The target is a WYL domain-containing protein from Aneurinibacillus, possibly a single domain of it: MMNLFTYLGRTVEIIYLNGNGELSQRKIRLLSVKDGRIRAYCFKRRATRYFSVKNVLAMRPVNEKQVS

The starting binder is a nanobody (VHH) of 125 residues: QVQLVESGGGLVQTGGSLRLSCAASGRTDSIKYMGWFRQAPGKEREFVSSILSDDGRTFYANSVKGRFTISRDNAKNTVYLQMNSLKAEDTAVYYCAAILRGREFRSTGNIIDYWGQGTQVTVSS

Backbone model:
Amino acid sequence: MMNLFTYLGRTVEIIYLNGNGELSQRKIRLLSVKDGRIRAYCFKRRATRYFSVKNVLAMRPVNEKQVS
Amino acid sequence: QVQLVESGGGLVQTGGSLRLSCAASGRTDSIKYMGWFRQAPGKEREFVSSILSDDGRTFYANSVKGRFTISRDNAKNTVYLQMNSLKAEDTAVYYCAAILRGREFRSTGNIIDYWGQGTQVTVSS
């Protein structure tokens, strides 16, 4: 299991798997991680969303010079 | 690096069965997702089935549910697709796909990290 706490407050891209087996790439900022769920700001939706940790297949930091 | 090698394709009559294998090599301990996609002539590559390494959950496209079964032999780093009750519309090149944990992503819609070279499945009457 990746240590998600090291990414709190950071912007990342994830590969996320929904219940139908559909894959998507999402840009999010991790706000908190608890009980197998990630609370994050989703940049595409411009809203806070929840993601299941078990459904996150991959994660990487966003290559941004500055984040405000 | 991960390499994926498919095998088991061939020619089969309608109603028949085939078993596809995808052997993974290289940094296989980083694989989170292995799956099967297929591409018929003139069509886009489409999802068939997948399996997650961590908890063994499986997923199927609606068109193959009840006929195809995906499984994984963790000791051999090999994923299988058992294809039963084959139909003409199952004719395609079948590709193995893998996603690695922590793999750097491209900025455009290429979500899959590694593809195999494909194996042909032809279903005839």

The site lies mostly on the target's strands, which contribute Glu13, Ile15, Leu17, Asn18, Gly21, Leu23, Ser24, Gln25, Leu57, Ala58, Met59 and Arg60. Tyr7, Lys54 and Asn55 are in helices, and Met2, Gly19, Asn20 and Pro61 are in loops. The nanobody meets this surface with all three of its CDR loops. Residues are numbered sequentially along each chain, without an antibody numbering scheme.

All structures and binding outcomes here are computed by a structure prediction model, and none has been measured in the laboratory. Each design makes a substitution in the template, the best binder found up to that point, and is compared with it. The starting nanobody is the first template.

The substitution L52S, in CDR2, makes the nanobody far less likely to bind, by the model. In the template, Leu52 rests against the target's Leu17, one hydrophobic side chain on another. With serine there, the model cannot place the binder reliably. Serine is short and polar, so it probably leaves Leu17 without a greasy partner.

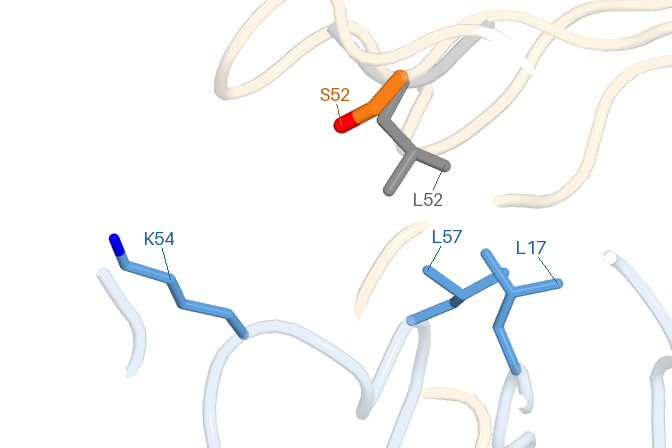
L52S laid onto the template's pose near target Leu17, Lys54 and Leu57, with the old side chain in gray, the new one in orange and the target's residues in blue. The close-ups each come from a single predicted structure, whose polar contacts are dashed; some don't hold up in repeat predictions, and the text doesn't count them.

With I112L, in CDR3, predicted affinity is essentially unchanged. Ile112 only grazes the target's Leu23, whereas leucine settles against it, and the binder's Phe105 also comes to lie on the target's Gln25. The two isomers are similarly hydrophobic, and the added contacts bring no clear benefit. The template keeps Ile112.

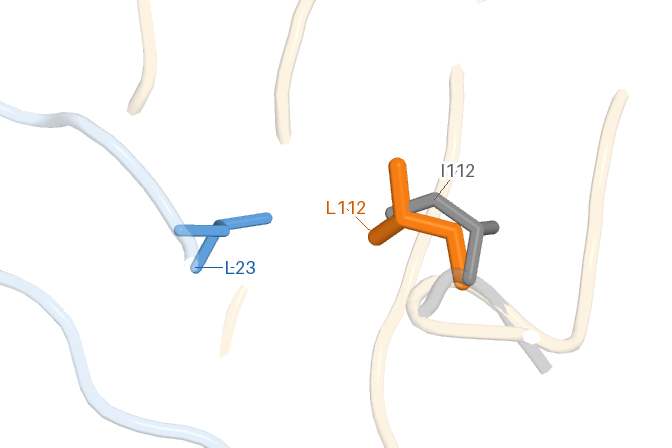
I112L beside the target's Leu23.

Predicted affinity decreases with R57G, in CDR2. The binder's Arg57 makes hydrogen bonds to the backbone of the target's Lys54 and to Asn55, and without it no dependable pose emerges. Glycine has no side chain to supply these bonds and can also loosen a loop, either of which could account for the loss.

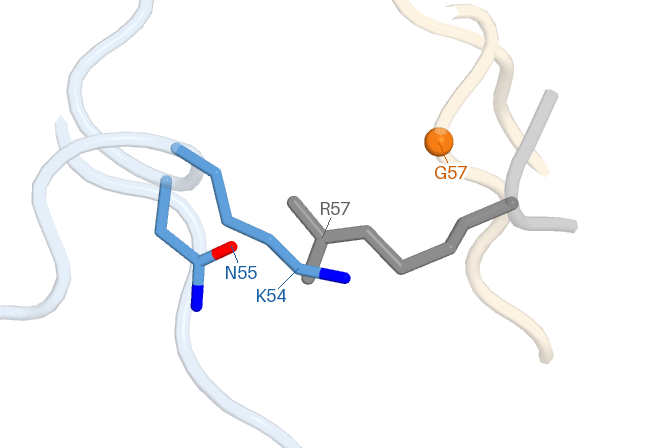
R57G beside the target's Lys54 and Asn55.

E104R, in CDR3, leaves the nanobody about as likely to bind, by the model. Glu104 has only a marginal contact with the target's Arg60, and the arginine has no consistent contact with the target, although the binder's Phe105 again meets the target's Gln25. Reversing a charge near Arg60 might seem costly, but the result suggests that the glutamate contributes little. The substitution is not carried forward.

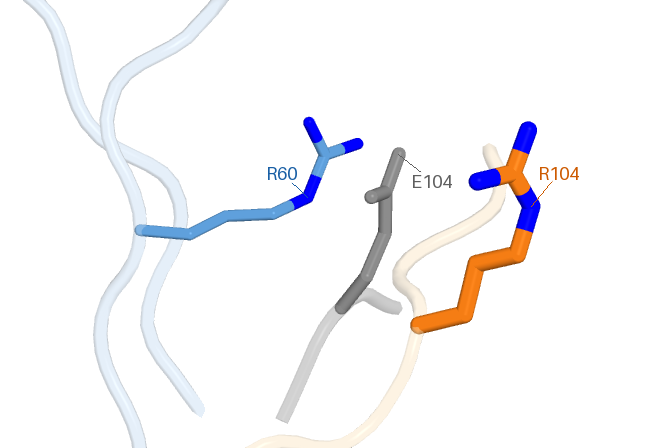
E104R near the target's Arg60.

The design carrying R57Y shows a large decrease in predicted affinity. Arginine's hydrogen bonds to the target's Lys54 backbone and Asn55 give way to a complex that the model cannot resolve with confidence. Tyrosine can donate a hydrogen bond, but its hydroxyl sits on a rigid ring. It is probably a poor stand-in for a flexible chain ending in several donors.

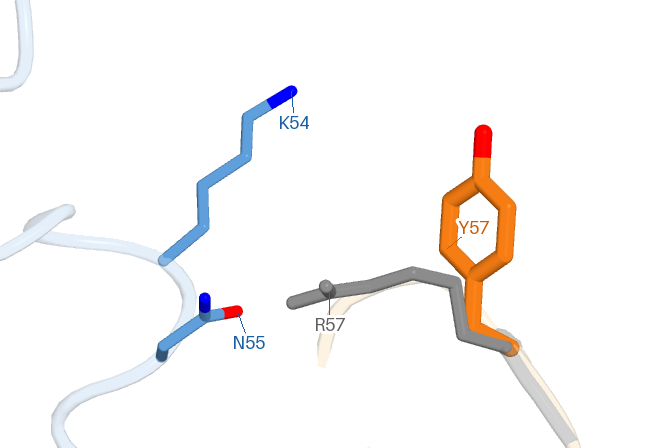
R57Y laid onto the template's pose, with the target's Lys54 and Asn55.

L52Y is much less likely to bind than the template, by the model. Leucine's contact with the target's Leu17 is replaced by no trustworthy pose at all. Tyrosine offers plenty of hydrophobic surface, so its bulk or its polar tip is the likelier problem. Together with the serine result, this suggests that position 52 needs a nonpolar side chain of moderate size.

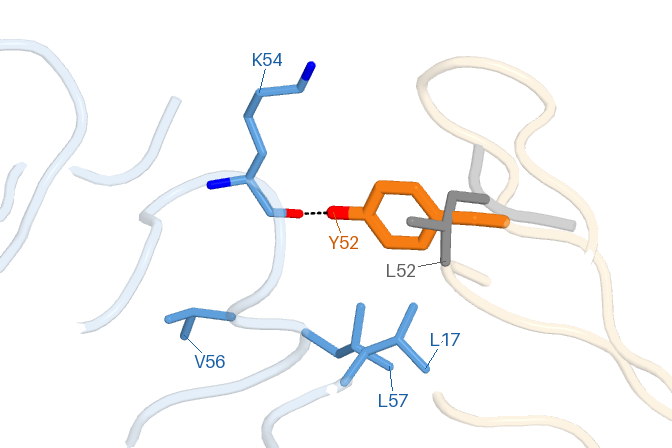
L52Y among the target's Leu17, Lys54, Val56 and Leu57.

For R101L, in CDR3, predicted affinity holds about level. Arginine and leucine both just brush the target's Leu57. A hydrophobic side chain presumably gains little from a hydrophobic neighbour that it hardly reaches, and Arg101 stays in the template.

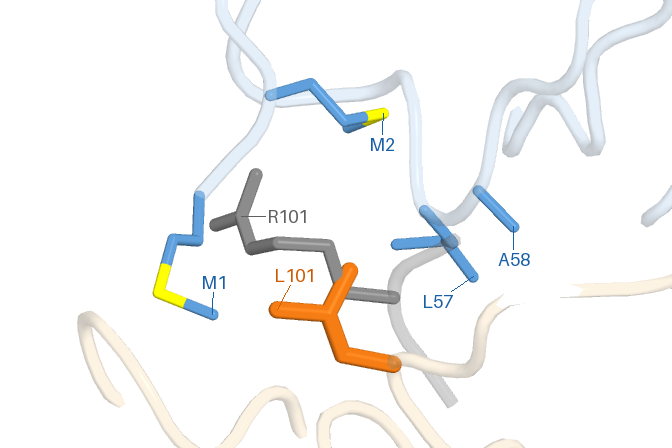
R101L near the target's Met1, Met2, Leu57 and Ala58.

Predicted affinity decreases sharply with I99E, in CDR3. Ile99 lies against the target's Leu23, and the glutamate variant has no well-defined pose. Burying a carboxylate against a leucine would strip it of water without offering a polar partner, which is a plausible cause.

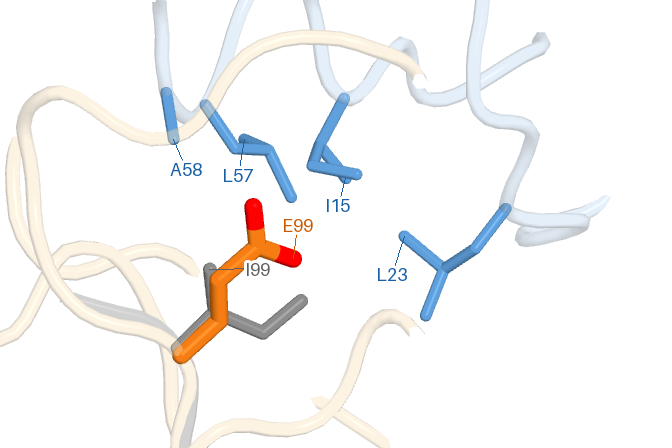
I99E laid onto the template's pose among the target's Ile15, Leu23, Leu57 and Ala58.

G102Y, in CDR3, makes the nanobody more likely to bind, by the model. Gly102 scarcely reaches the target's Met2 and Met59, whereas the tyrosine rests on Met2. The neighbouring binder residue, Arg103, also gains a contact with the target's Ile15. Aromatic rings pair well with methionine, and replacing glycine restricts the loop's conformations, so either effect may contribute. This design becomes the template.

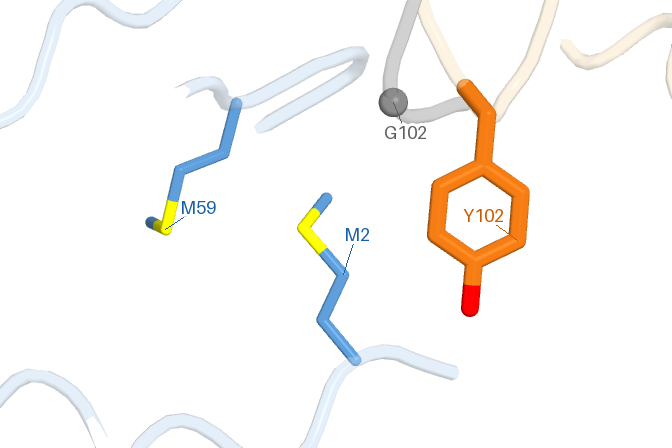
G102Y beside the target's Met2 and Met59.

With F59V, in CDR2, predicted affinity decreases. The binder's Phe59 spans the target's Leu17 and Gly21, but valine keeps only the contact with Gly21. The binder's Phe47 also meets Gly21 in this design, without making up the difference. Valine is hydrophobic but apparently too short to cover Leu17, so the template retains phenylalanine.

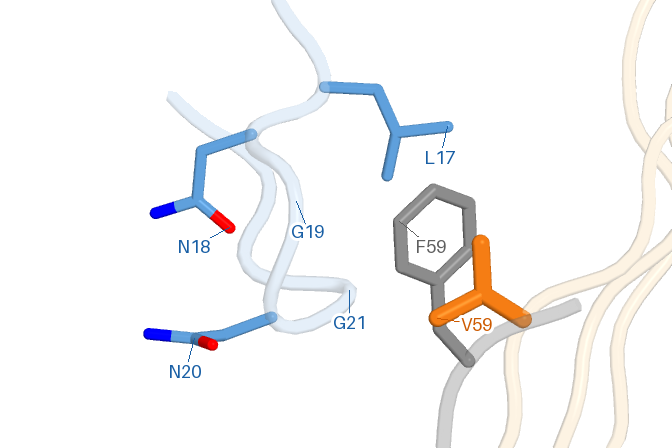
F59V beside the target's Leu17, Asn18, Gly19, Asn20 and Gly21.

By the model, Y33H in CDR1 leaves the nanobody far less likely to bind. Tyr33 lies across the target's Leu23 and Leu57, and with histidine the binder's placement becomes uncertain. Histidine is also aromatic, but its ring is smaller and more polar, and it probably covers these leucines poorly.

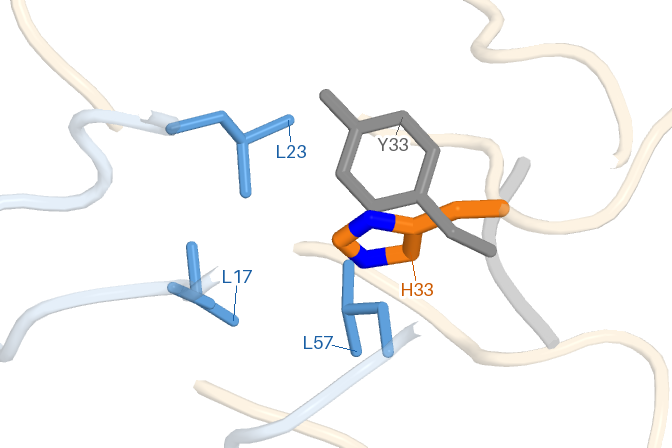
Y33H with the target's Leu17, Leu23 and Leu57.

R57M brings a decrease in predicted affinity. The hydrogen bonds to the target's Lys54 backbone and Asn55 disappear, and methionine finds no lasting contact in their place. It has much of arginine's length and flexibility but lacks its charge and its donors. Since glycine and tyrosine also fare worse, the guanidinium group seems to be what matters here.

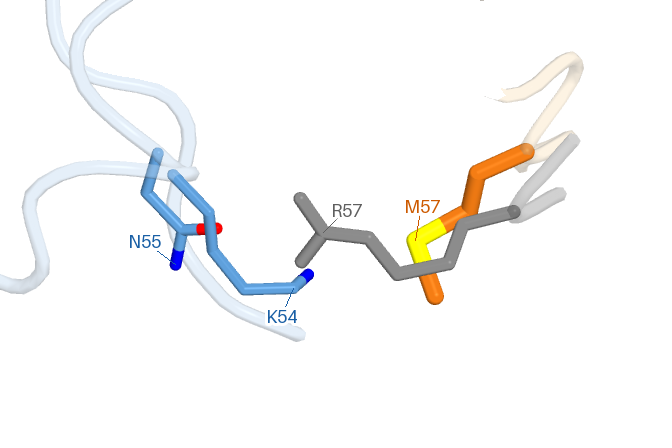
R57M beside the target's Lys54 and Asn55.

Predicted affinity hardly moves with G109L, in CDR3. Gly109 is only in passing contact with the target's Gln25, while leucine lies against the target's Glu13 and Ile15. The contacts do not explain why this added packing earns nothing, and the template keeps its glycine.

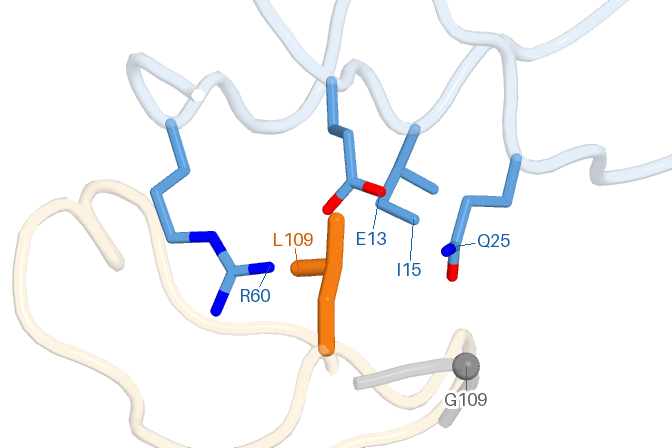
G109L with the old binder laid onto the new pose, near the target's Glu13, Ile15, Gln25 and Arg60.

K32A, in CDR1, increases predicted affinity. Lys32 leans on the target's Leu57, which alanine only just reaches, so the local contact actually shrinks. The gains appear in CDR3. The binder's Arg101 forms a backbone-to-backbone hydrogen bond with the target's Met59, and the backbones of Asn110 and Ile111 form hydrogen bonds to the target's Arg60, while the binder's Arg103 leaves the target's Ile15. One reading is that removing a long side chain lets the nanobody seat itself differently. Losing a positive charge near the target's Lys54 may also help. The design, now G102Y+K32A, becomes the template.

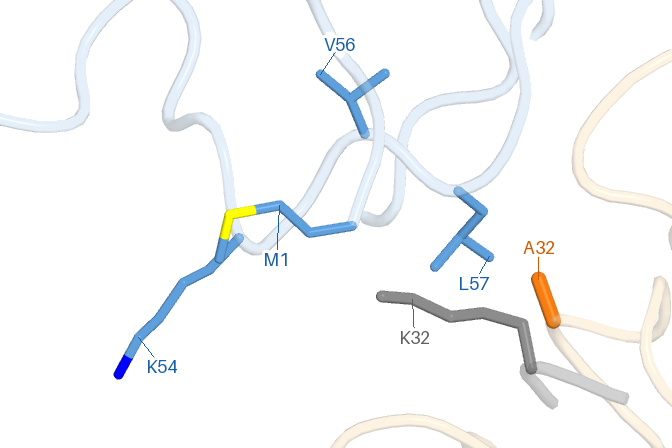
K32A near the target's Met1, Lys54, Val56 and Leu57.

The L52I design is more likely to bind, by the model. In the current template Leu52 contacts the target's Leu17 and Leu57, and isoleucine contacts the same pair. The binder's Tyr102 meanwhile loses its packing against the target's Met2, so that contact is evidently dispensable in this setting. The contacts do not account for the gain, though isoleucine's branch close to the backbone may give a snugger fit or steady the local structure. L52I joins the template.

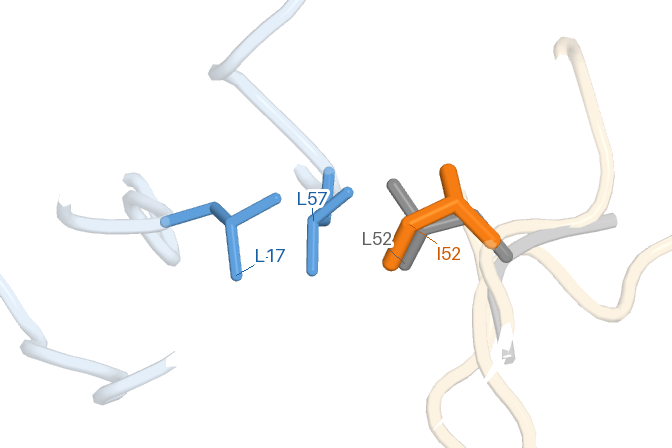
L52I against the target's Leu17 and Leu57.

With I52M, predicted affinity decreases. Methionine still lies against the target's Leu17 and Leu57, and the binder's Tyr102 returns to the target's Met2. However, the binder's Ala32, which sits against the target's Leu57 in this template, loses that packing. An unbranched, flexible side chain may fit the space less precisely than isoleucine and disturb its neighbours. The template keeps Ile52.

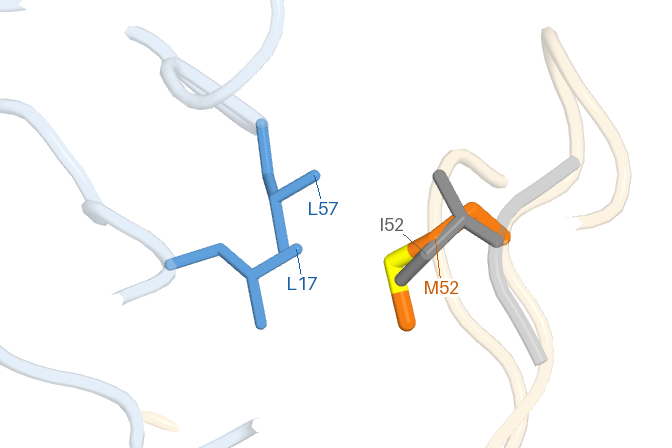
I52M against the target's Leu17 and Leu57.

The best design overall is K32A+L52I+G102Y. By the model it is far more likely to bind than the starting nanobody, although confidence in its predicted interface is only moderate.

Its sequence is: QVQLVESGGGLVQTGGSLRLSCAASGRTDSIAYMGWFRQAPGKEREFVSSIISDDGRTFYANSVKGRFTISRDNAKNTVYLQMNSLKAEDTAVYYCAAILRYREFRSTGNIIDYWGQGTQVTVSS

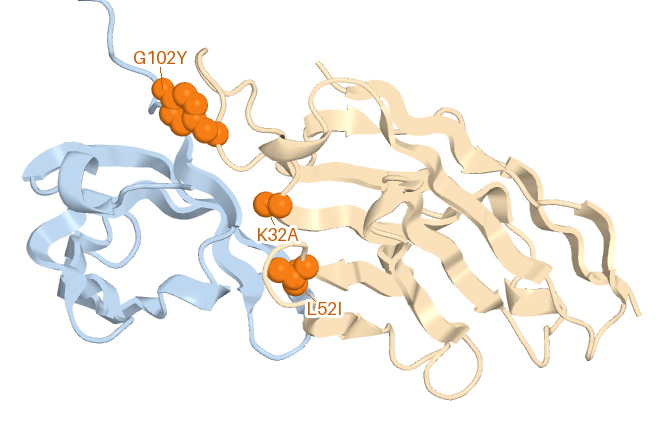
The whole final complex, with the target in pale blue, the binder in pale orange and the side chains that differ from the start as orange spheres.

Against this target, the predictions favor close hydrophobic cover of the target's Leu17, Leu23 and Leu57. On the binder, that means tyrosine at 33, a large ring such as phenylalanine at 59, and a nonpolar residue such as isoleucine at 99. Position 52 does best with a branched aliphatic side chain of moderate size, isoleucine ahead of leucine or methionine. The binder's Ile111 extends the cover over the target's Ile15, Leu23, Ser24 and Gln25, though it is never varied here. Alanine is preferred to lysine at 32, and tyrosine to glycine at 102, even though the tyrosine's contact with Met2 does not persist.

Around this patch, the predictions favor arginine at binder position 57, hydrogen bonded to the target's Lys54 backbone and Asn55. The best design also holds its CDR3 backbone against the target's Met59 and Arg60. Its Asp113 forms a salt bridge with Arg60, while its Arg103 lies against the same residue despite their like charges, and neither is tested by substitution. The changes to avoid, by the model, are polar or charged residues over the target's leucines, a bulky ring at 52, a short side chain at 59 and the loss of Arg57. The substitutions tried at 101, 104, 109 and 112 make little predicted difference, even where they add contacts.